Substitutions in a minibinder against a TusA family sulfurtransferase

The target was a TusA family sulfurtransferase from a Pseudomonadales bacterium. The site was a cysteine-bearing loop and the helices beside it, approached by a helical minibinder of 87 residues.

Target sequence: MLNTAELDRQVSIRVDASGEHCPMPLLKTKRALNQLASGQSVCVISTDSGSVRDIKAYAKQSGNELLAFFEENLNYIFYLKKA

Starting binder sequence: SNPEADAKARRLLRELLVLGDPDLSEETLEATINAVMGRIARQPTVLAARRKLVRAARSIIKNMNISEEEGRRLLQEAKRIAAMIGQ

The two are predicted to dock like this:
């Protein structure tokens, strides 16, 4: 299991989608991943509970890896790696 | 479900996304539209589904580079399409 220090060391782009509604957390995640080279990662913060299903489904469908998911005080935090 | 409403909702969302960011790939457009439509389909009531479409349109207009004039027009269209849901 990856720890937070390892995850943060890998992050190339941080996306703060706090306060934004569907589809913005998903769209910003996809735009960030499109900027990355294979093996680079993004950290996404969302406060939209529906984005959890959206971003998990996207990772599964796209082949980009969901490295970790955390829920902290109604924040939903995703670490994704570009395939 | 109402296929005409679904088709119109998808076209509206595409227009909004393209206006907000003309450089979005087809893959990103389709995945984003599908995510919004999936959320609408999972709403427990017709009223909630209608509200979700309007909220998604408003969110795109607020957060992407869409002019005030175009935003007002497309939001009005979103409300008309939302009224078709459940008919």
């Amino acid at each position: 299991m990856l720890n937070t220090a390892e995850l943060d060391r890998q992050v190339s782009i941080r996306v703060d989608a706090s306060g934004e509604h569907c589809p913005m957390p998903l769209l910003k995640t996809k735009r960030a991943l499109n900027q990355l080279a294979s093996g680079q990662s993004v950290c996404v913060i969302s406060t939209d509970s529906g984005s959890v299903r959206d971003i998990k489904a996207y990772a599964k469908q796209s082949g980009n890896e969901l490295l970790a998911f955390f829920e902290e005080n109604l924040n939903y935090i995703f670490y994704l790696k570009k395939a | 479900s109402n296929p005409e409403a679904d088709a119109k909702a998808r076209r509206l969302l595409r227009e909004l996304l393209v206006l907000g960011d003309p450089d979005l790939s087809e893959e990103t457009l389709e995945a984003t539209i599908n995510a919004v439509m999936g959320r609408i389909a999972r709403q427990p009531t017709v009223l909630a589904a209608r509200r979700k479409l309007v909220r998604a349109a408003r969110s795109i207009i607020k957060n992407m580079n869409i002019s005030e004039e175009e935003g007002r027009r497309l939001l009005q269209e979103a409300k008309r399409i939302a009224a078709m849901i459940g008919q």

In the starting complex, binder helices 2 and 3 lay against the target's His21, Cys22 and Pro23. Target Met24, Leu27, Lys30 and Arg31 continued the site along one helix, while Asp48, Gly50, Arg53 and Asp54 formed a polar patch nearby. All structures and outcomes described here came from computation, and none was checked by experiment. Substitutions were made in the binder, and each design was built on and compared with the baseline, the best design up to that point.

Design 1. Leu17Asp and Ser59Pro were made together. Leu17, in helix 1, grazed target Leu27, while Ser59, in helix 3, rested on target His21 and hydrogen-bonded to its backbone. The pair was predicted to destabilize the complex greatly. No reliable binding pose emerged. Proline may have distorted the helix, and aspartate is a poor partner for leucine, but the two effects could not be separated.

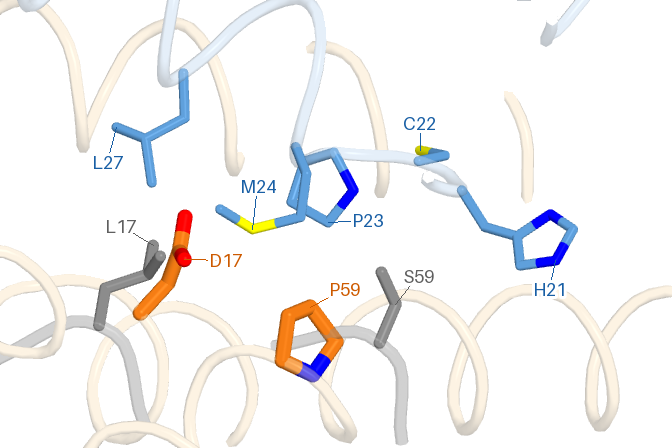
Ser59Pro and Leu17Asp laid onto the earlier design's pose near target His21 and Leu27, with old side chains gray, new ones orange and target residues blue. The close-ups each come from a single predicted structure, whose polar contacts are dashed; only those that persist from model to model count as bonds in the text.

Design 2. Ile60Gly removed a helix 3 side chain that packed against target Pro23. This design scored far below the baseline. Gly60 made only a faint contact with target Met24. The likely cost was the loss of nonpolar cover for the proline ring, perhaps compounded by glycine's tendency to loosen helices.

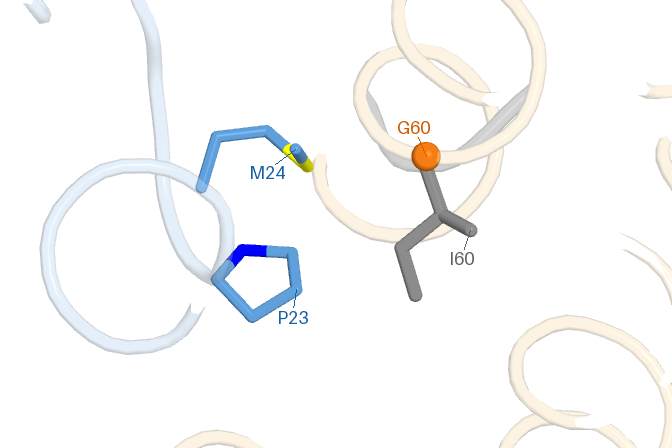
Ile60Gly beside target Pro23 and Met24.

Design 3. Thr28Tyr replaced a helix 2 residue that leaned on target Lys30. The result was a much poorer predicted binder. Tyr28 packed against target Lys30, Asn34 and Tyr58, hydrogen-bonded to Asn34, and used its backbone to bond to Lys30. These added contacts did not explain the decline, although the ring may have been awkward to accommodate.

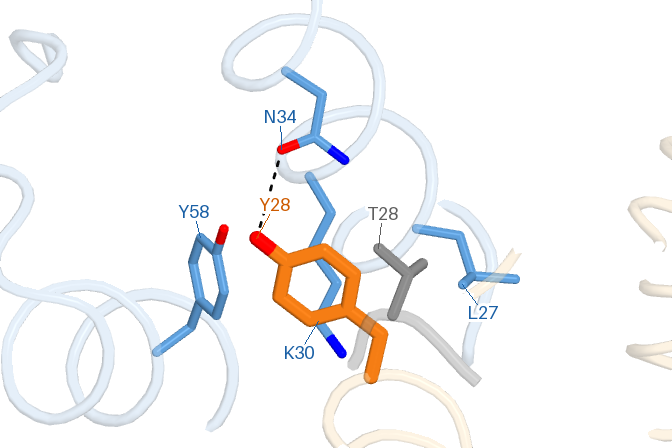
Thr28Tyr with target Leu27, Lys30, Asn34 and Tyr58.

Design 4. Arg39Lys was combined with Ile60Glu. From helix 2, Arg39 formed salt bridges with target Asp48 and Asp54, packed on Cys22 and Gly50, and hydrogen-bonded to the Gly50 backbone; Ile60 covered target Pro23. The combination was computed to be highly unfavorable, and the binder could not be placed with confidence. Putting a charge against Pro23 was a plausible cause, given design 2, but lysine's own effect remained unknown.

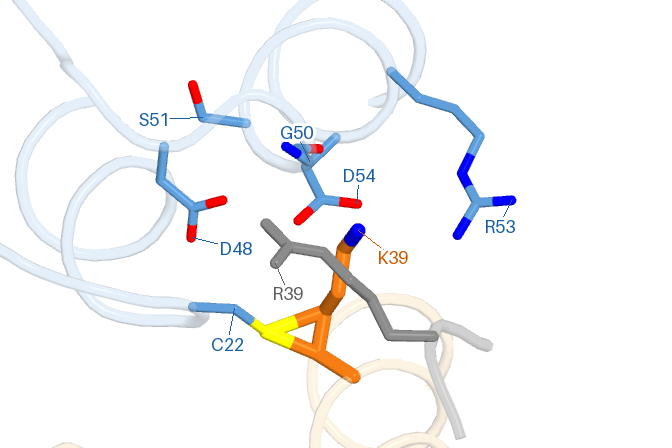
Arg39Lys among target Cys22, Asp48, Gly50 and Asp54.

Design 5. Ala35Pro altered a helix 2 residue that only brushed target Leu26 and Asp54. The design scored level with the baseline and was not kept. Pro35 packed against Leu26, a nonpolar gain that may have offset the usual cost of proline in a helix.

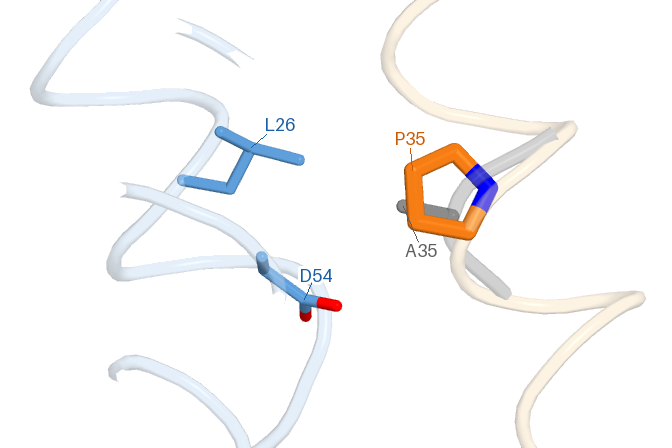
Ala35Pro near target Leu26 and Asp54.

Design 6. Arg42Gln was paired with Ile60Ser. Arg42, in helix 2, lay against target Arg53 despite their shared positive charge, and Ile60 sat on target Pro23. Together the substitutions were expected to reduce affinity sharply. The model yielded no trustworthy pose. Losing the isoleucine was again the likelier cause, and it could have masked any benefit from relieving the repulsion.

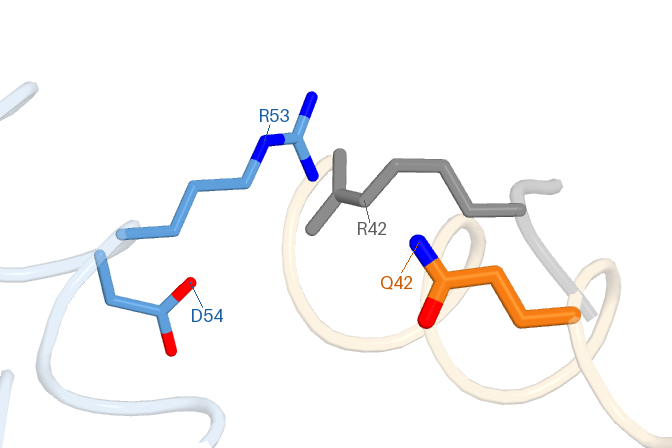
Arg42Gln beside target Arg53 and Asp54.

Design 7. Thr28Asp changed the helix 2 threonine lying against target Lys30. It was predicted to stabilize the complex, and this design became the baseline. Asp28 still packed on Lys30 and hydrogen-bonded to it through the binder backbone, while binder Leu17 settled against target Leu27. A compact acidic group probably suited the neighboring lysine better than threonine or tyrosine did, although this model showed no salt bridge between them.

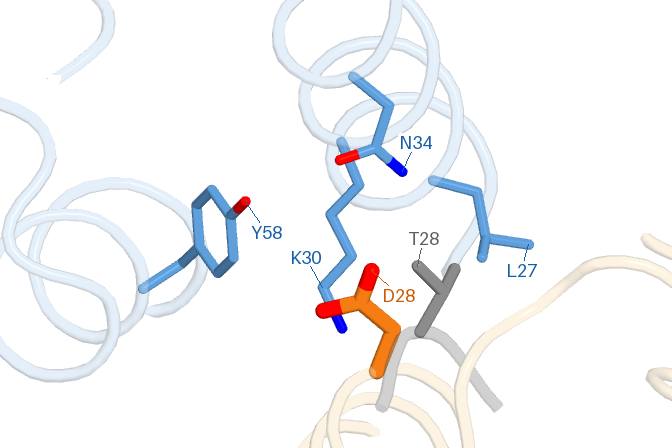
Thr28Asp with target Leu27, Lys30, Asn34 and Tyr58.

Design 8. Val36Glu replaced a helix 2 valine that packed against target Cys22 and Pro23. The design fell far below the baseline in score. Glu36 scarcely reached either residue, and binder Arg39 lost its salt bridge to target Asp48 and its packing on Gly50, though binder Asn63 gained contact with target Glu20. A carboxylate seemed ill suited to this nonpolar spot and may also have disturbed the arginine a turn away.

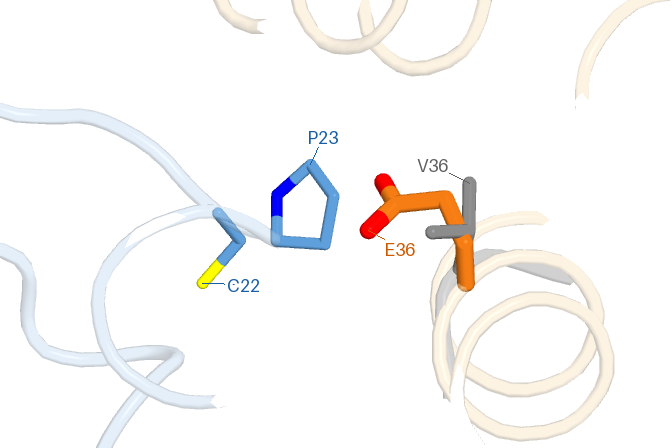
Val36Glu against target Cys22 and Pro23.

Design 9. Arg39Gln removed the charge that bridged target Asp48 and Asp54 from beside Cys22 and Gly50. Predicted affinity was essentially unchanged, and the baseline stayed. Gln39 kept the packing on Cys22 and Gly50 and the bond to the Gly50 backbone, and it packed against and hydrogen-bonded to Asp54. Binder Leu17 slipped from target Leu27. A long, neutral hydrogen-bond donor could apparently stand in for the salt bridges.

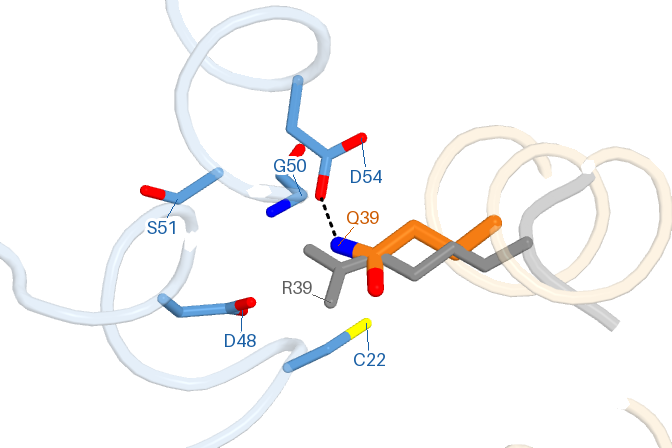
Arg39Gln among target Cys22, Asp48, Gly50 and Asp54.

Design 10. Asn63Glu changed a helix 3 residue resting on target Met24. The substitution was computed to be neutral and was not retained. Glu63 kept that contact and formed a salt bridge with target Lys28, but it also pressed against the like-charged target Glu20, and binder Ser59 lost its hold on target His21. The gains and losses probably canceled.

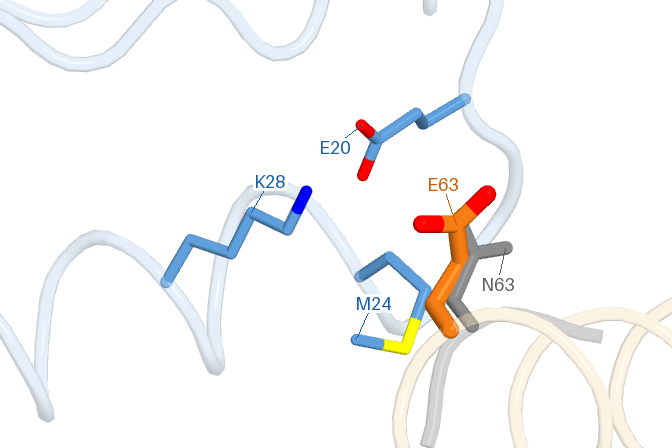
Asn63Glu with target Glu20, Met24 and Lys28.

Design 11. Ser59Arg enlarged the helix 3 residue that packed on target His21 and bonded to its backbone. A large destabilization of the complex was predicted. Arg59 still touched His21 but bonded to the target Cys22 backbone instead. Binder Val36, Arg55 and Met64 lost their packing on target Cys22, His21 and Met24, respectively, which suggested that the long side chain had disrupted a close fit around the loop.

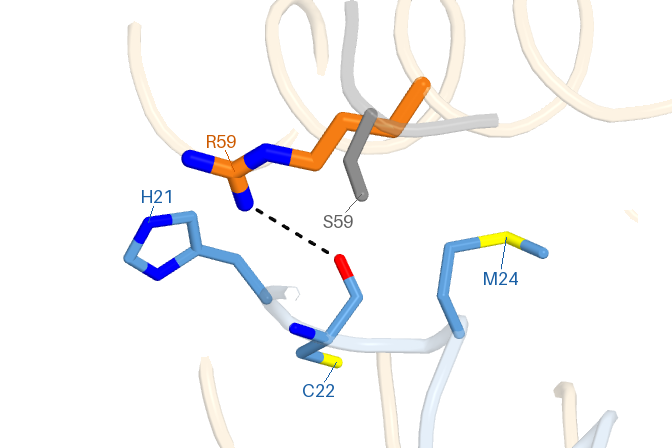
Ser59Arg beside target His21, Cys22 and Met24.

Design 12. Glu27Ala accompanied Arg39Gln, both in helix 2. Glu27 had no consistent target contact, whereas Arg39 paired with target Asp48 and Asp54. This was neither a better nor a poorer predicted binder, and it was set aside. Ala27 also stayed clear of the target, and Gln39 again bonded to Asp54 and the Gly50 backbone. Binder Ala35 gained packing on Asp54, while Leu17 left target Leu27. Position 27 appeared to contribute little.

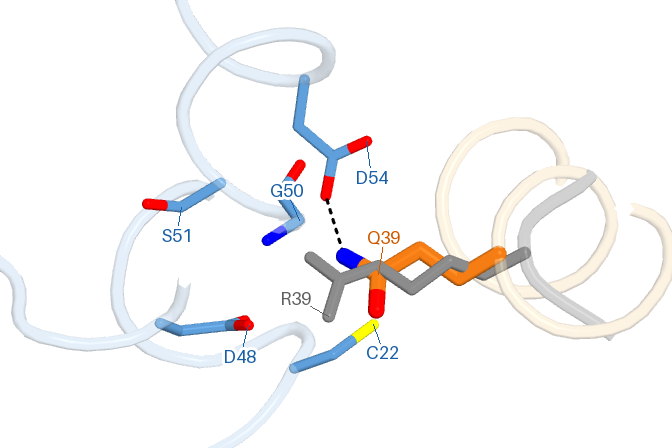
Arg39Gln, made alongside Glu27Ala, with target Cys22, Asp48, Gly50 and Asp54.

Design 13. Arg39Gln was combined with Ala56Ser. Arg39 spanned the target's Asp48 and Asp54, and Ala56, in helix 3, lightly touched target Cys22 and Pro23. The pair scored about the same as the baseline, which remained in place. Ser56 added a hydrogen bond to the Cys22 backbone, Gln39 bonded as before, and Leu17 again lost its packing on target Leu27. Judged against design 9, the serine's new bond brought no evident gain.

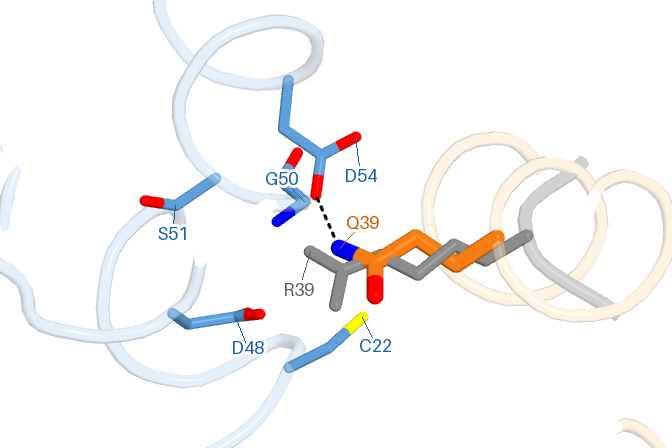
Arg39Gln, made alongside Ala56Ser, with target Cys22, Asp48, Gly50 and Asp54.

Design 14. Leu17Val and Arg39Thr shortened the side chains that met target Leu27 and the Asp48, Gly50 and Asp54 patch, respectively. They were expected to reduce affinity. Val17 only skimmed Leu27, and Thr39 made marginal contact with target Cys22 and Asp54. Threonine probably lacked the reach of arginine or glutamine, although this design alone could not apportion the loss.

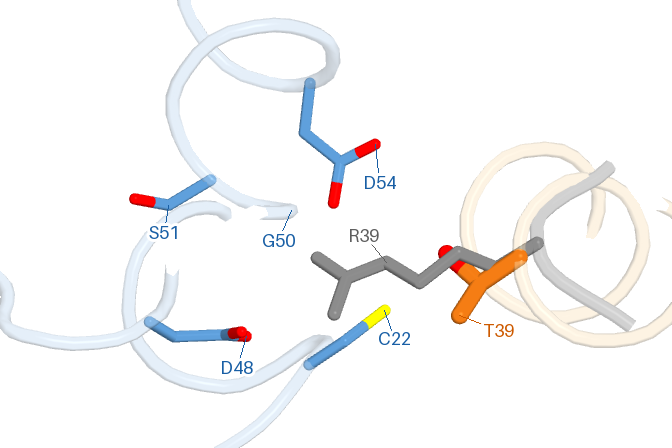
Arg39Thr among target Cys22, Asp48, Gly50 and Asp54.

Design 15. Ala31Phe was made with Ala56Ser. Ala31, in helix 2, grazed target Lys30 and Gln61, and Ala56 grazed target Cys22 and Pro23. The design scored above the baseline and replaced it, carrying both substitutions forward. Phe31 packed among target Leu26, Ala57, Tyr58 and Gln61, and Ser56 bonded to the Cys22 backbone. Binder Asp28 gained a salt bridge to target Lys30 and a hydrogen bond to Tyr58, and binder Leu24 packed on Lys30, while that lysine's hydrogen bonds to Thr32 and the Asp28 backbone disappeared. Given design 13, the ring filling a largely nonpolar hollow was the likelier source of the gain, but Phe31 was never tried alone.

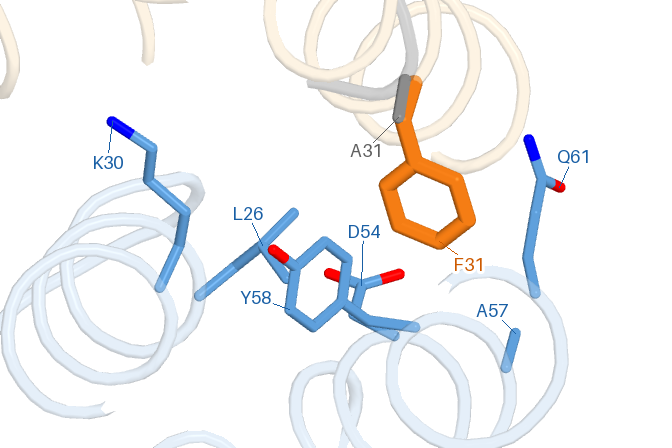
Ala31Phe with target Leu26, Ala57, Tyr58 and Gln61.

Design 16. Glu27Asp was paired with Val36Glu. Glu27 now brushed target Gln61, and Val36 lay on target Cys22 and Pro23. The change was computed to be unfavorable. Asp27 made no lasting contact, while Glu36 kept the valine's packing but brought its charge close to target Asp54. Binder Arg39 lost its salt bridge to target Asp48, and Ser56 its bond to Cys22. The resemblance to design 8 pointed to the glutamate at position 36.

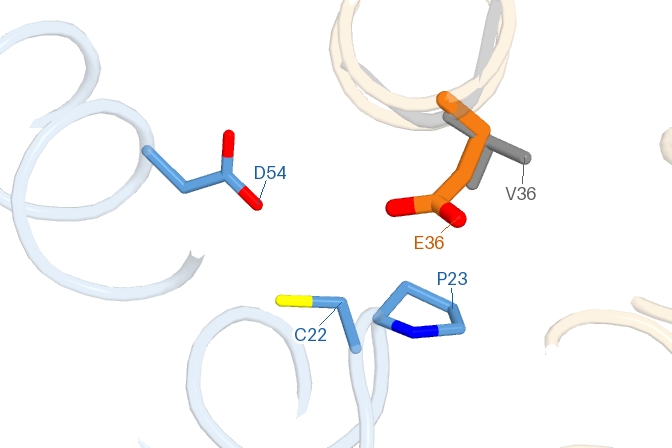
Val36Glu near target Cys22, Pro23 and Asp54.

Design 17. Leu17Val, on its own, trimmed the helix 1 residue packed against target Leu27. No appreciable change in affinity was predicted, so the baseline stood. Val17 barely reached Leu27, and binder Met64 lost its packing on target Met24 and Leu27. Hydrogen bonds appeared from Thr32 and the Asp28 backbone to target Lys30, and from Asn63 to target Glu20, perhaps compensating. This tolerance implicated Arg39Thr in design 14, though the baselines differed.

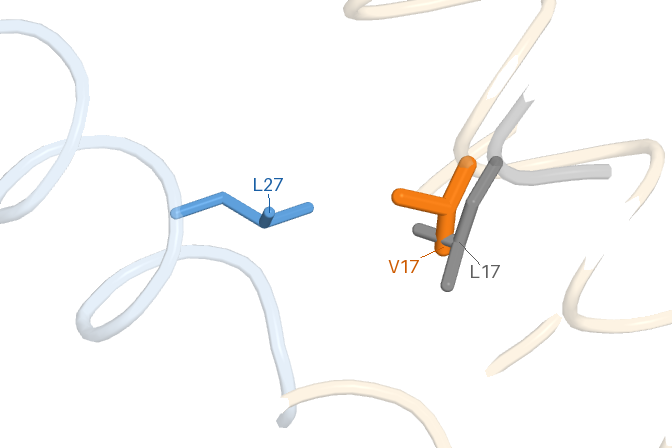
Leu17Val beside target Leu27.

Design 18. Ser56Met replaced the helix 3 serine bonded to the target Cys22 backbone. This gave a poorer predicted binder. Met56 packed on Cys22 without that bond, and binder Val36 lost contact with the cysteine. Target Lys30 exchanged its salt bridge with Asp28 and packing with Leu24 for hydrogen bonds to Thr32 and the Asp28 backbone. Since alanine had also been acceptable here, crowding seemed a likelier cause than the missing hydroxyl.

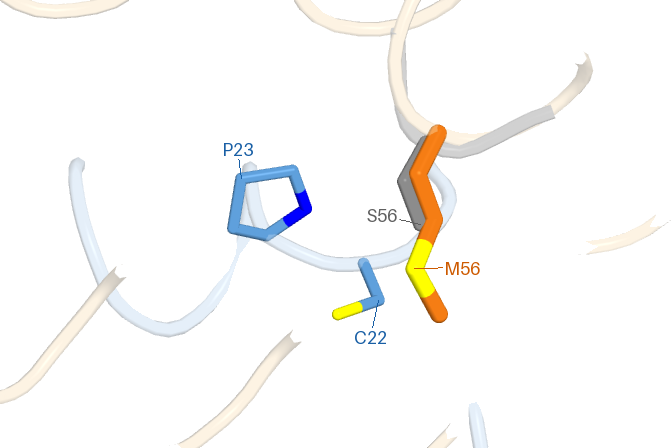
Ser56Met against target Cys22 and Pro23.

The best design overall was design 15, which carried Thr28Asp, Ala31Phe and Ala56Ser. It scored far above the starting binder, and its interface was predicted with confidence.

Final binder sequence: SNPEADAKARRLLRELLVLGDPDLSEEDLEFTINAVMGRIARQPTVLAARRKLVRSARSIIKNMNISEEEGRRLLQEAKRIAAMIGQ

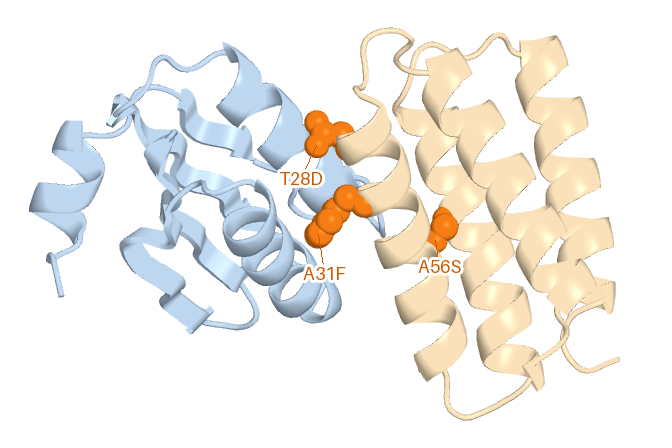
The whole final complex, with the target pale blue, the binder pale orange and the side chains that differ from the start shown as orange spheres.

The predictions favored a close fit around the target's His21, Cys22 and Pro23 loop. Binder Val36 and Ile60 supplied nonpolar cover for it, and small residues at 56 and 59 lay near enough to hydrogen-bond to its backbone. Position 39 appeared to need a long hydrogen-bond donor reaching target Gly50 and Asp54, with arginine and glutamine serving about equally. Farther along helix 2, the models favored aspartate at 28 beside target Lys30 and, less certainly, phenylalanine at 31 against target Leu26, Ala57, Tyr58 and Gln61. Binder positions 17, 27, 35 and 63 each tolerated a substitution without predicted gain.

The predictions argued against glutamate at 36, loss of the hydrophobic side chain at 60, bulky residues at 28, 56 or 59, and probably a short side chain at 39. Added contacts alone were a poor guide, because a new side chain could gain partners and still lower predicted affinity, sometimes while its neighbors lost theirs.